# A minibinder for a bacterial Fur family transcriptional regulator

The starting design was a 69-residue minibinder that laid a four-stranded sheet against its target, a bacterial Fur family transcriptional regulator.

Target: MTLNNHPNKTRLDDLLARLRSAGHRITPQSLAIIKILAESREHPSVDQIYSRVHKDFPTTSLATVYNTLERLKEIGEVLELPRSSSGGSRYDGRNPHPHPHLVCTVCGAIEDLDIDLGPAAEEVAAKKGYADVHHRLEFYGVCPRCQRDERSK

Starting binder: MFLKFVNYEGYEVAVRLDEEGDGYIILYDEETDKEEVFELEKEDIELFKKESMQEKIIKKYLKLFKELQ

Backbone model:
Amino acid sequence: MTLNNHPNKTRLDDLLARLRSAGHRITPQSLAIIKILAESREHPSVDQIYSRVHKDFPTTSLATVYNTLERLKEIGEVLELPRSSSGGSRYDGRNPHPHPHLVCTVCGAIEDLDIDLGPAAEEVAAKKGYADVHHRLEFYGVCPRCQRDERSK
Amino acid sequence: MFLKFVNYEGYEVAVRLDEEGDGYIILYDEETDKEEVFELEKEDIELFKKESMQEKIIKKYLKLFKELQ
């Protein structure tokens, strides 16, 4: 059995190494932001990240959170998810590669999906002759909890 | 791996201890926008694992930080 516990190979380590190699300075507050993104399974919003970091560093600004997220987006290490009707953008720092999501249009809950578009994406590129084609796959609907709440109205 | 965040005397502090037995401390002063990263001495790494010693280690490196300013 191969141990997966490689020194300095956590997702947080990956993010820090990538930011440093891109010339970015790591302050304690930016490290706290990056840690939340590396470890959260909940696809946090800017406000949620801000609230958690602010507890440790009261001078944290929303601008600092936004700037940290933009730097991570620029180097391809965070995925910005669709805005819900009830809030701002959500972020996935654990898996920055495009992957399918299921979004509740009422409460904004986001779930990862394990669905493959299959040959359709490649067929589009071949049919139209485009190079470097990429796509996003997102599904929108009403989650079971919100369906129950709507029936109660 | 161990990561601790502290606001100490108005300075932002982050201490990281890695699994290879190394550690570092980041100190940042928002008022001056100055930051420094120090590699922790091996003795300080071991002491920092004890919660009662953490303030003493932070003060040691904060003193070094201030002397560089």
């Amino acid at each position: 059995m191969t141990l997966n516990n490689h020194p300095n190979k956590t997702r947080l380590d990956d993010l820090l190494a990538r930011l440093r190699s891109a010339g970015h300075r790591i302050t304690p507050q930016s490290l706290a932001i990056i840690k939340i993104l590396a470890e959260s399974r909940e696809h946090p919003s800017v406000d949620q990240i801000y609230s958690r970091v602010h507890k440790d560093f009261p001078t944290t600004s929303l601008a600092t959170v936004y700037n940290t997220l933009e730097r991570l987006k620029e180097i391809g290490e965070v995925l910005e998810l669709p805005r819900s009707s009830s809030g701002g953008s959500r972020y996935d720092g654990r898996n920055p590669h495009p992957h399918p999501h299921l979004v509740c249009t009422v409460c904004g809950a986001i779930e990862d999906l394990d669905i493959d578009l299959g040959p359709a994406a490649e067929e589009v590129a071949a049919k139209k002759g485009y190079a470097d084609v990429h796509h996003r796959l997102e599904f929108y609907g009403v989650c079971p909890r919100c369906q129950r709440d709507e029936r109660s109205k | 791996m161990f990561l601790k965040f502290v606001n100490y005397e108005g300075y932002e502090v982050a201490v990281r201890l890695d699994e290879e037995g190394d550690g570092y401390i980041i100190l940042y002063d928002e008022e001056t926008d100055k930051e420094e990263v120090f590699e922790l001495e091996k003795e300080d790494i071991e002491l920092f694992k004890k919660e009662s010693m953490q303030e003493k280690i932070i003060k040691k490196y904060l003193k070094l930080f201030k002397e560089l300013q």

On strand 1, binder L3 and F5 met the target helix carrying L31 and K35, and F5 also reached target A32, D56 and F57. Binder E12, A14, I26 and Y28 surrounded target P28. Salt bridges joined binder R16 to target D13, and binder D33 and E35 to target R25.

All structures and effects on binding described here came from a prediction model, with no laboratory measurement behind them. Each candidate carried one change to the binder and was compared with the working design, meaning the best one up to that point.

## Strands 1 and 2

The first candidate was V13→R, on strand 2, where the valine only grazed target P28 and F57. The change was predicted to be deleterious and was dropped. The model could no longer place the binder reliably. Such marginal contacts hardly explained this, though a long, charged side chain may have disturbed the strand or its surroundings.

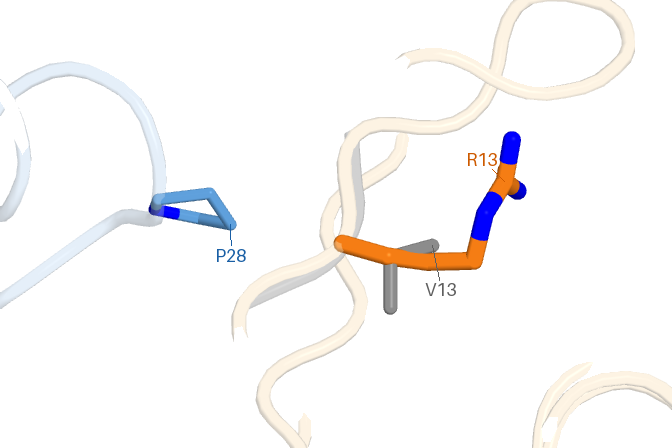
V13→R near target P28, with the variant laid onto the earlier design's pose; the old side chain is gray, the new one orange and target residues blue. The close-ups each come from a single predicted structure, whose polar contacts are dashed; a bond that most other predictions lack is treated as absent in the text.

F5→L replaced the strand 1 ring that lay against target L31, A32, K35, D56 and F57. Predicted binding was weaker, so phenylalanine stayed. No dependable binding arrangement emerged. Leucine is hydrophobic too, but it probably could not cover this patch as a broad, flat ring did.

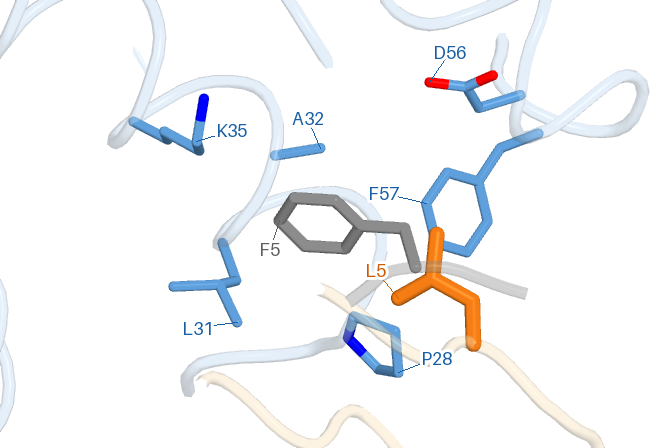
F5→L among target P28, L31, A32, K35, D56 and F57.

Next came D18→Y on strand 2, where the aspartate had no consistent contact with the target. Predicted binding was much stronger, and this became the working design. The tyrosine rested against target H6 and hydrogen-bonded to target D13. Elsewhere, binder D33 gained a backbone hydrogen bond with target R25, and binder E39 met target M1. The larger side chain likely bridged a gap to the target's N-terminal region that aspartate had left open.

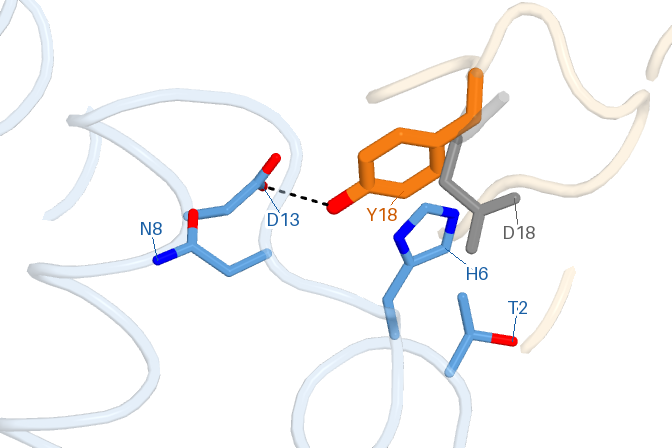
D18→Y with target T2, H6, N8 and D13.

## Strand 3 and its flanking loops

Y28→S altered a strand 3 tyrosine that sat against target T27 and P28. The change was predicted to be strongly deleterious and was discarded. The binder's position on the target became uncertain. Aromatic rings stack well against proline, and a small serine presumably left that surface uncovered.

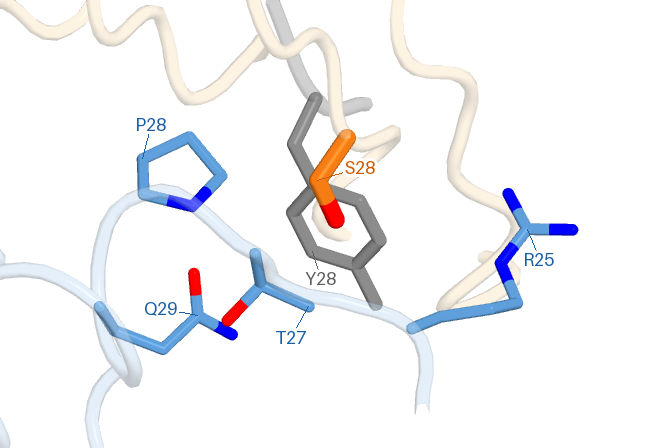
Y28→S with target R25, T27, P28 and Q29.

At the other end of the strand, D22→E lengthened an acid that hydrogen-bonded to target H6. The prediction was neutral, and the working design kept D22. Glutamate formed the same bond, suggesting enough room to accommodate an extra methylene group.

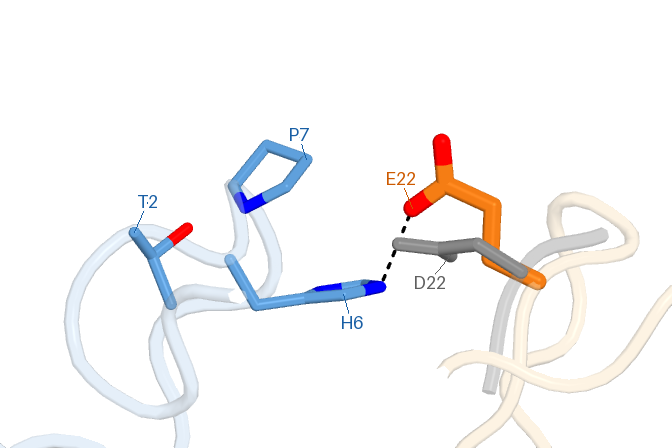
D22→E with target T2, H6 and P7.

In the loop before strand 3, binder E20 now formed a salt bridge with target K9. With E20→S, predicted binding was essentially unchanged, and the change was not adopted. Serine made no lasting contact with the target. The bridge therefore seemed to contribute little, as is common for charge pairs that compete with water.

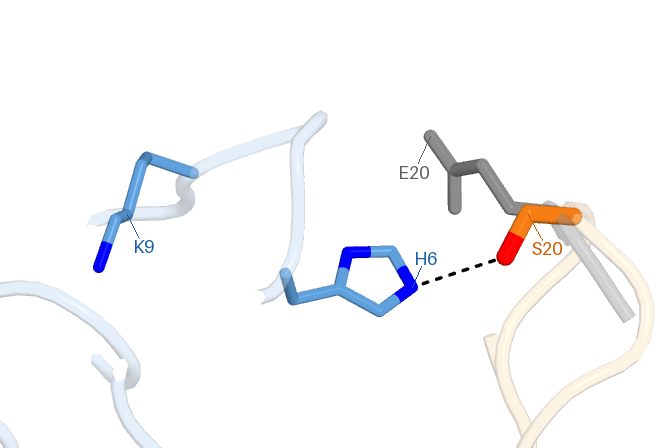
E20→S with target H6 and K9.

Y28→R returned to the tyrosine lying over target T27 and P28. Predicted binding was far weaker, so Y28 remained. As with serine, the model found no trustworthy placement. Arginine is large, so size alone apparently could not replace the ring, and its positive charge may also have been unwelcome near target R25.

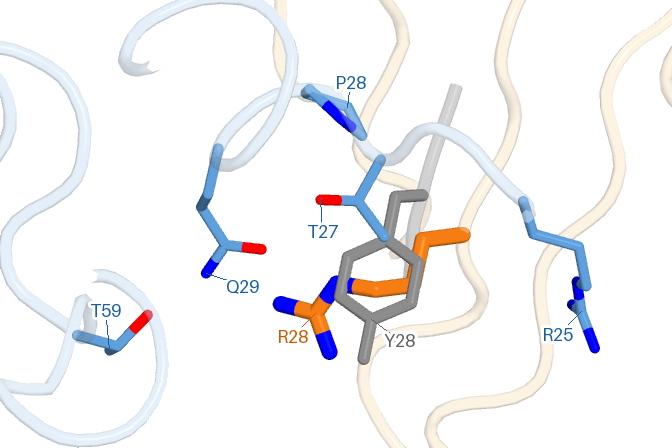
Y28→R with target R25, T27, P28, Q29 and T59.

E30→R reversed the charge of a loop residue that touched and hydrogen-bonded to target T59. This was predicted to be neutral and was not carried forward. Arginine still leaned on T59 but without the bond, and binder E12 lost its hydrogen bond to the backbone of target Q29. The site appeared indifferent to the sign of the charge.

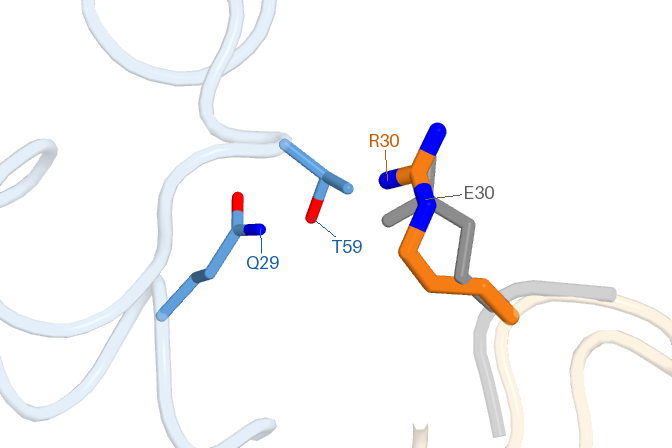
E30→R with target Q29 and T59.

## Around target Q29 and the target's N-terminus

E12→D shortened a strand 2 side chain that contacted target P28, Q29 and F57 and hydrogen-bonded to both the side chain and backbone of Q29. The change was predicted to be beneficial and joined Y18 in the working design. Aspartate stayed against P28 and F57 and kept only the side-chain bond to Q29. Binder L3 also lost touch with target L31, and binder E30 lost its bond to target T59. These losses did not explain a gain, but a shorter side chain may have fitted the space more comfortably.

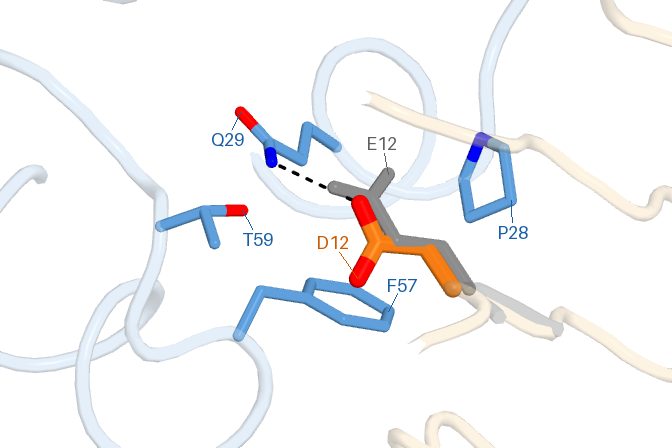
E12→D with target P28, Q29, F57 and T59.

E20→Y put a ring in the loop where glutamate touched target H6 and paired with target K9. Predicted binding was weaker, and E20 was retained. The tyrosine lay against target P7 and N8 and hydrogen-bonded to N8, while binder E30 regained its bond to target T59. Since serine had given up the salt bridge without a predicted cost, the likelier problem was a bulky ring that shifted the fit of the loop.

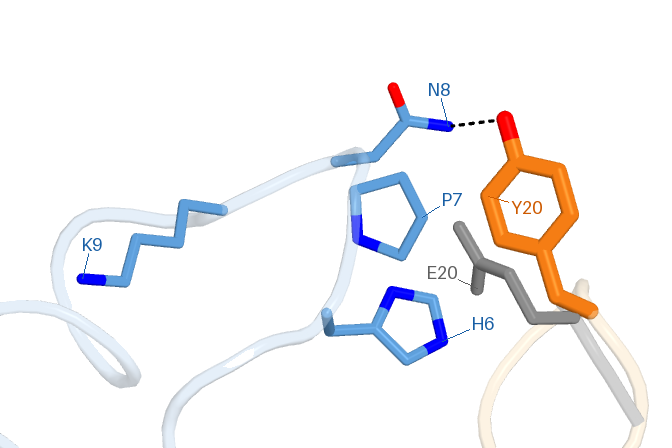
E20→Y with target H6, P7, N8 and K9.

## Strand 4 and the neighboring sheet

Binder E39, on strand 4, was resting against target T2 when E39→K was tried. The charge reversal was predicted to be deleterious and was left behind. Lysine held no regular contact with the target, although binder L3 returned to target L31 and binder E30 bonded to target T59. Losing the hold near the target's N-terminus may have outweighed those gains.

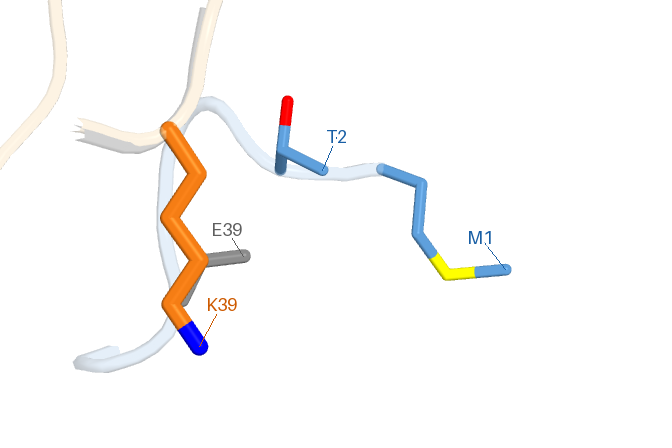
E39→K with target M1 and T2.

E35→Q removed the charge from a strand 4 residue that lay along target R25 and formed a salt bridge with it. Predicted binding was stronger, and Q35 entered the working design alongside D12 and Y18. Glutamine contacted target R25 and T27 and hydrogen-bonded to the backbone of target I26. Unlike a carboxylate, its amide can donate a hydrogen bond as well as accept one, which may have suited that exposed backbone. Binder D33 was still available to pair with R25.

The rest of the interface shifted too, so the gain may not have been purely local. Binder N7 formed a backbone-to-backbone bond with target D56, and binder L3 and E30 recovered their links to target L31 and T59. Meanwhile, binder R16 moved off target L12, binder I26 left target T27, and binder Y18 lost its bond to target D13.

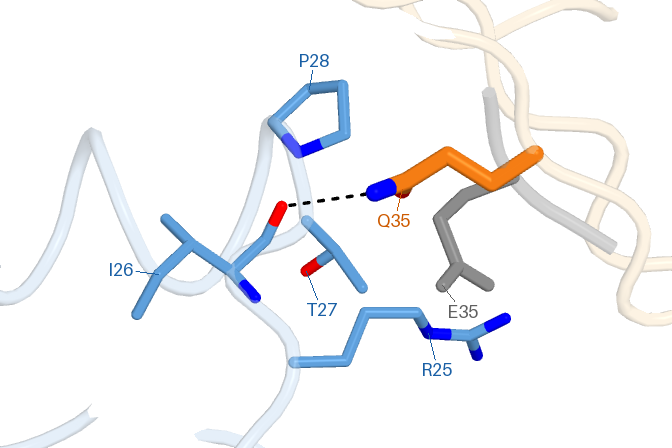
E35→Q with target R25, I26, T27 and P28.

On strand 2, R16→G removed the side chain that formed a salt bridge with target D13. The predicted effect was neutral, and R16 stayed. Glycine offered no persistent contact in its place, so this looked like another dispensable charge pair.

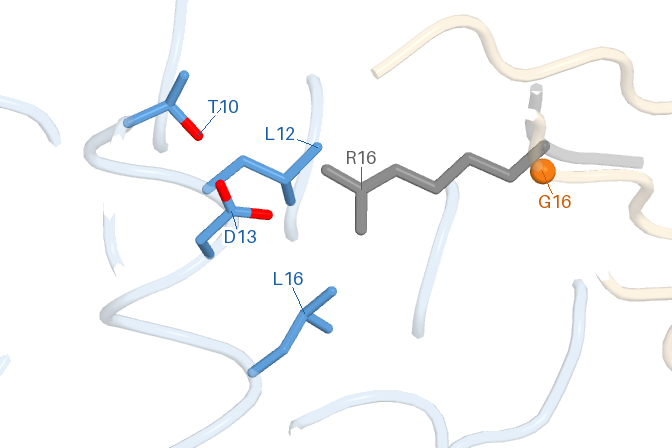
R16→G with target T10, L12, D13 and L16.

F5→V placed a small, branched residue where the strand 1 ring spanned target L31, A32, K35, D56 and F57. It was predicted to be deleterious and was set aside. Valine reached only D56 and F57, while binder R16 regained contact with target L12. Valine generally suits a strand, but here it was probably too short to engage the target helix.

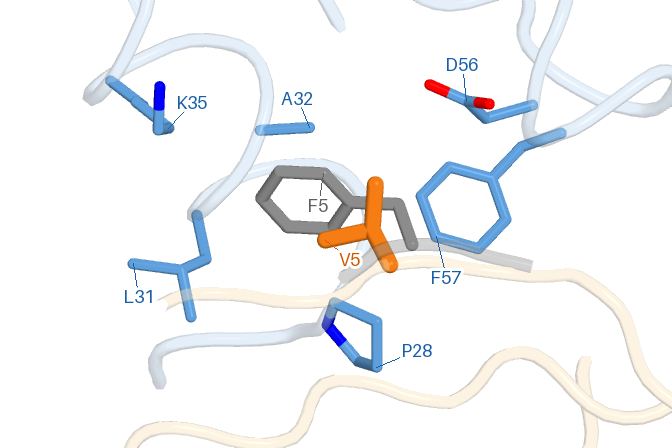
F5→V among target P28, L31, A32, K35, D56 and F57.

D12→S changed the aspartate that touched target P28 and F57 and hydrogen-bonded to target Q29. Predicted binding stayed about level, so D12 was kept. Serine preserved all those interactions. Elsewhere, binder R16 met target L12 and binder Y28 met target Q29, while binder N7 lost its backbone bond with target D56. Together with the glutamate result, this suggested that a short polar side chain mattered more here than a negative charge.

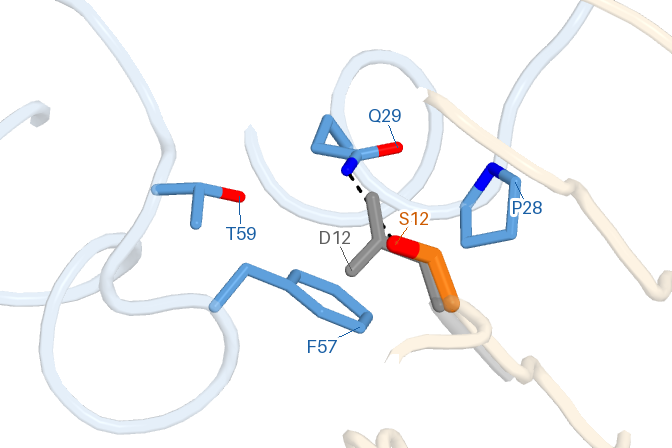
D12→S with target P28, Q29, F57 and T59.

## Target R25 and the central patch

Binder D33, on strand 4, held target R25 through a backbone hydrogen bond and a salt bridge. D33→N was predicted to be neutral and was not taken up. Asparagine kept the backbone bond and replaced the bridge with an ordinary hydrogen bond, which apparently served about as well.

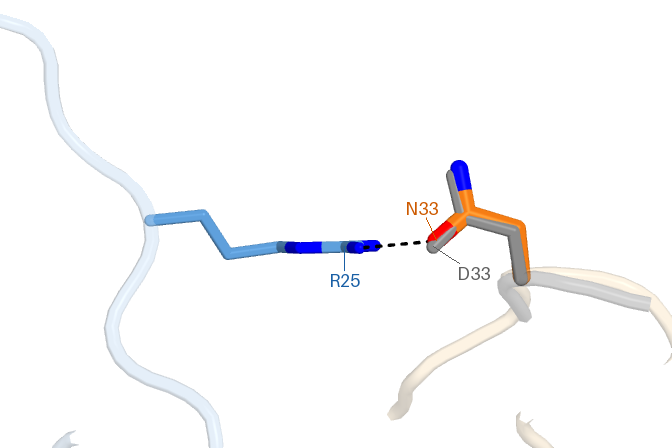
D33→N with target R25.

Q35→R changed the glutamine that contacted target R25 and T27 and bonded to the backbone of target I26. Predicted binding was much weaker, and glutamine remained. The model gave no reliable arrangement for the complex. A long, positive side chain beside target R25 would plausibly suffer both repulsion and crowding, which glutamate and glutamine had avoided.

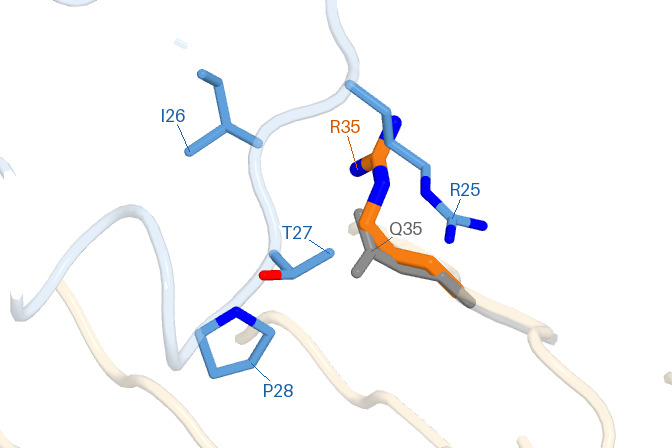
Q35→R with target R25, I26, T27 and P28, with the variant laid onto the earlier design's pose.

E30→I made a hydrophobic residue of the loop glutamate that hydrogen-bonded to target T59. Predicted binding hardly moved, and the working design stayed as it was. Isoleucine rested against T59, and binder D22 gained a close contact with target H6. With acidic, basic and nonpolar residues all faring alike, position 30 seemed permissive.

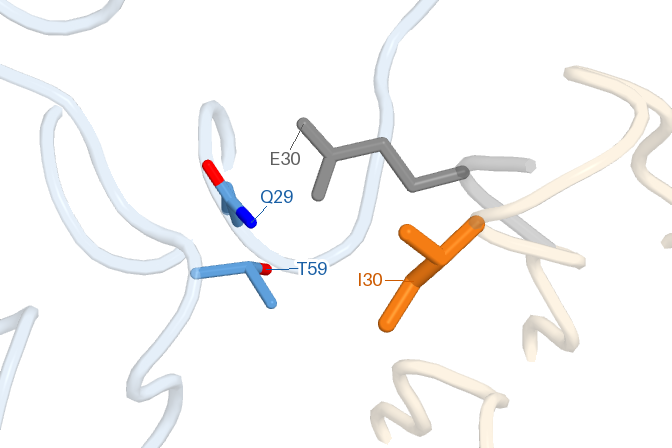
E30→I with target Q29 and T59.

F5→I tried another branched side chain in place of the ring that covered target L31, A32, K35, D56 and F57. The change was predicted to be deleterious, so F5 was retained. Isoleucine reached A32, D56 and F57 but missed L31 and K35. Binder E30 gained a hydrogen bond to target Q29, and binder N7 lost its backbone bond with target D56. Like leucine and valine, isoleucine seemed to lack the ring's breadth.

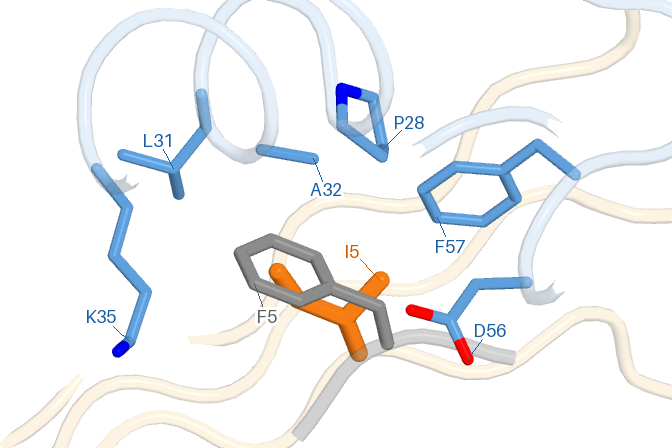
F5→I among target P28, L31, A32, K35, D56 and F57.

## The resulting interface

The best design overall carried D18→Y, E12→D and E35→Q. Its predicted binding was much stronger than that of the starting design, and the model was confident about its interface.

Final binder: MFLKFVNYEGYDVAVRLYEEGDGYIILYDEETDKQEVFELEKEDIELFKKESMQEKIIKKYLKLFKELQ

In this complex, binder Y18 lay against target H6 and hydrogen-bonded to the backbone of target L3. Binder Y24 also touched target L3, and binder V37 met target M1 and L3.

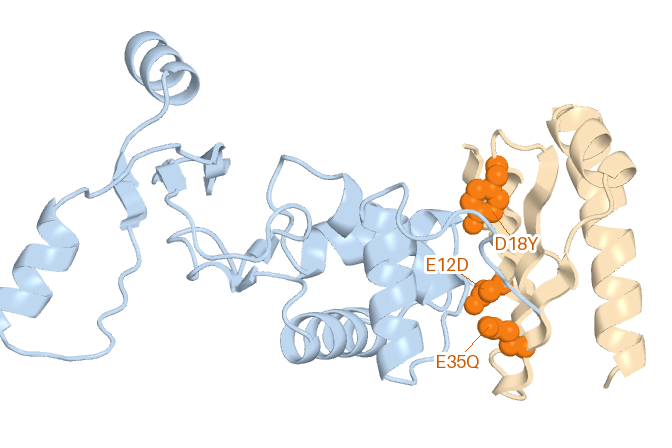
The whole final complex, with the target pale blue, the binder pale orange and the side chains that differ from the start shown as orange spheres.

## What this target wants from a binder

The predictions favored aromatic rings at three binder positions: F5 across the patch from target L31 to F57, Y28 against target P28, and Y18 against target H6. Y18's ring contact looked more durable than its hydrogen bond, whose partner changed along the way.

Around those rings, the predictions favored a short polar residue, aspartate or serine, at binder position 12 to bond with target Q29. At position 35 they favored a neutral glutamine that could reach the backbone of target I26. Individual salt bridges seemed to matter little, since those at binder positions 16, 20 and 33 could each be given up without an appreciable predicted cost. Position 22 accepted either acid, and position 30 accepted widely different side chains.

The predictions argued against smaller aliphatic residues at binder position 5, serine or arginine at 28, and tyrosine at 20. They also disfavored arginine at 13 and lysine at 39, and strongly disfavored arginine at 35, next to the target's own R25.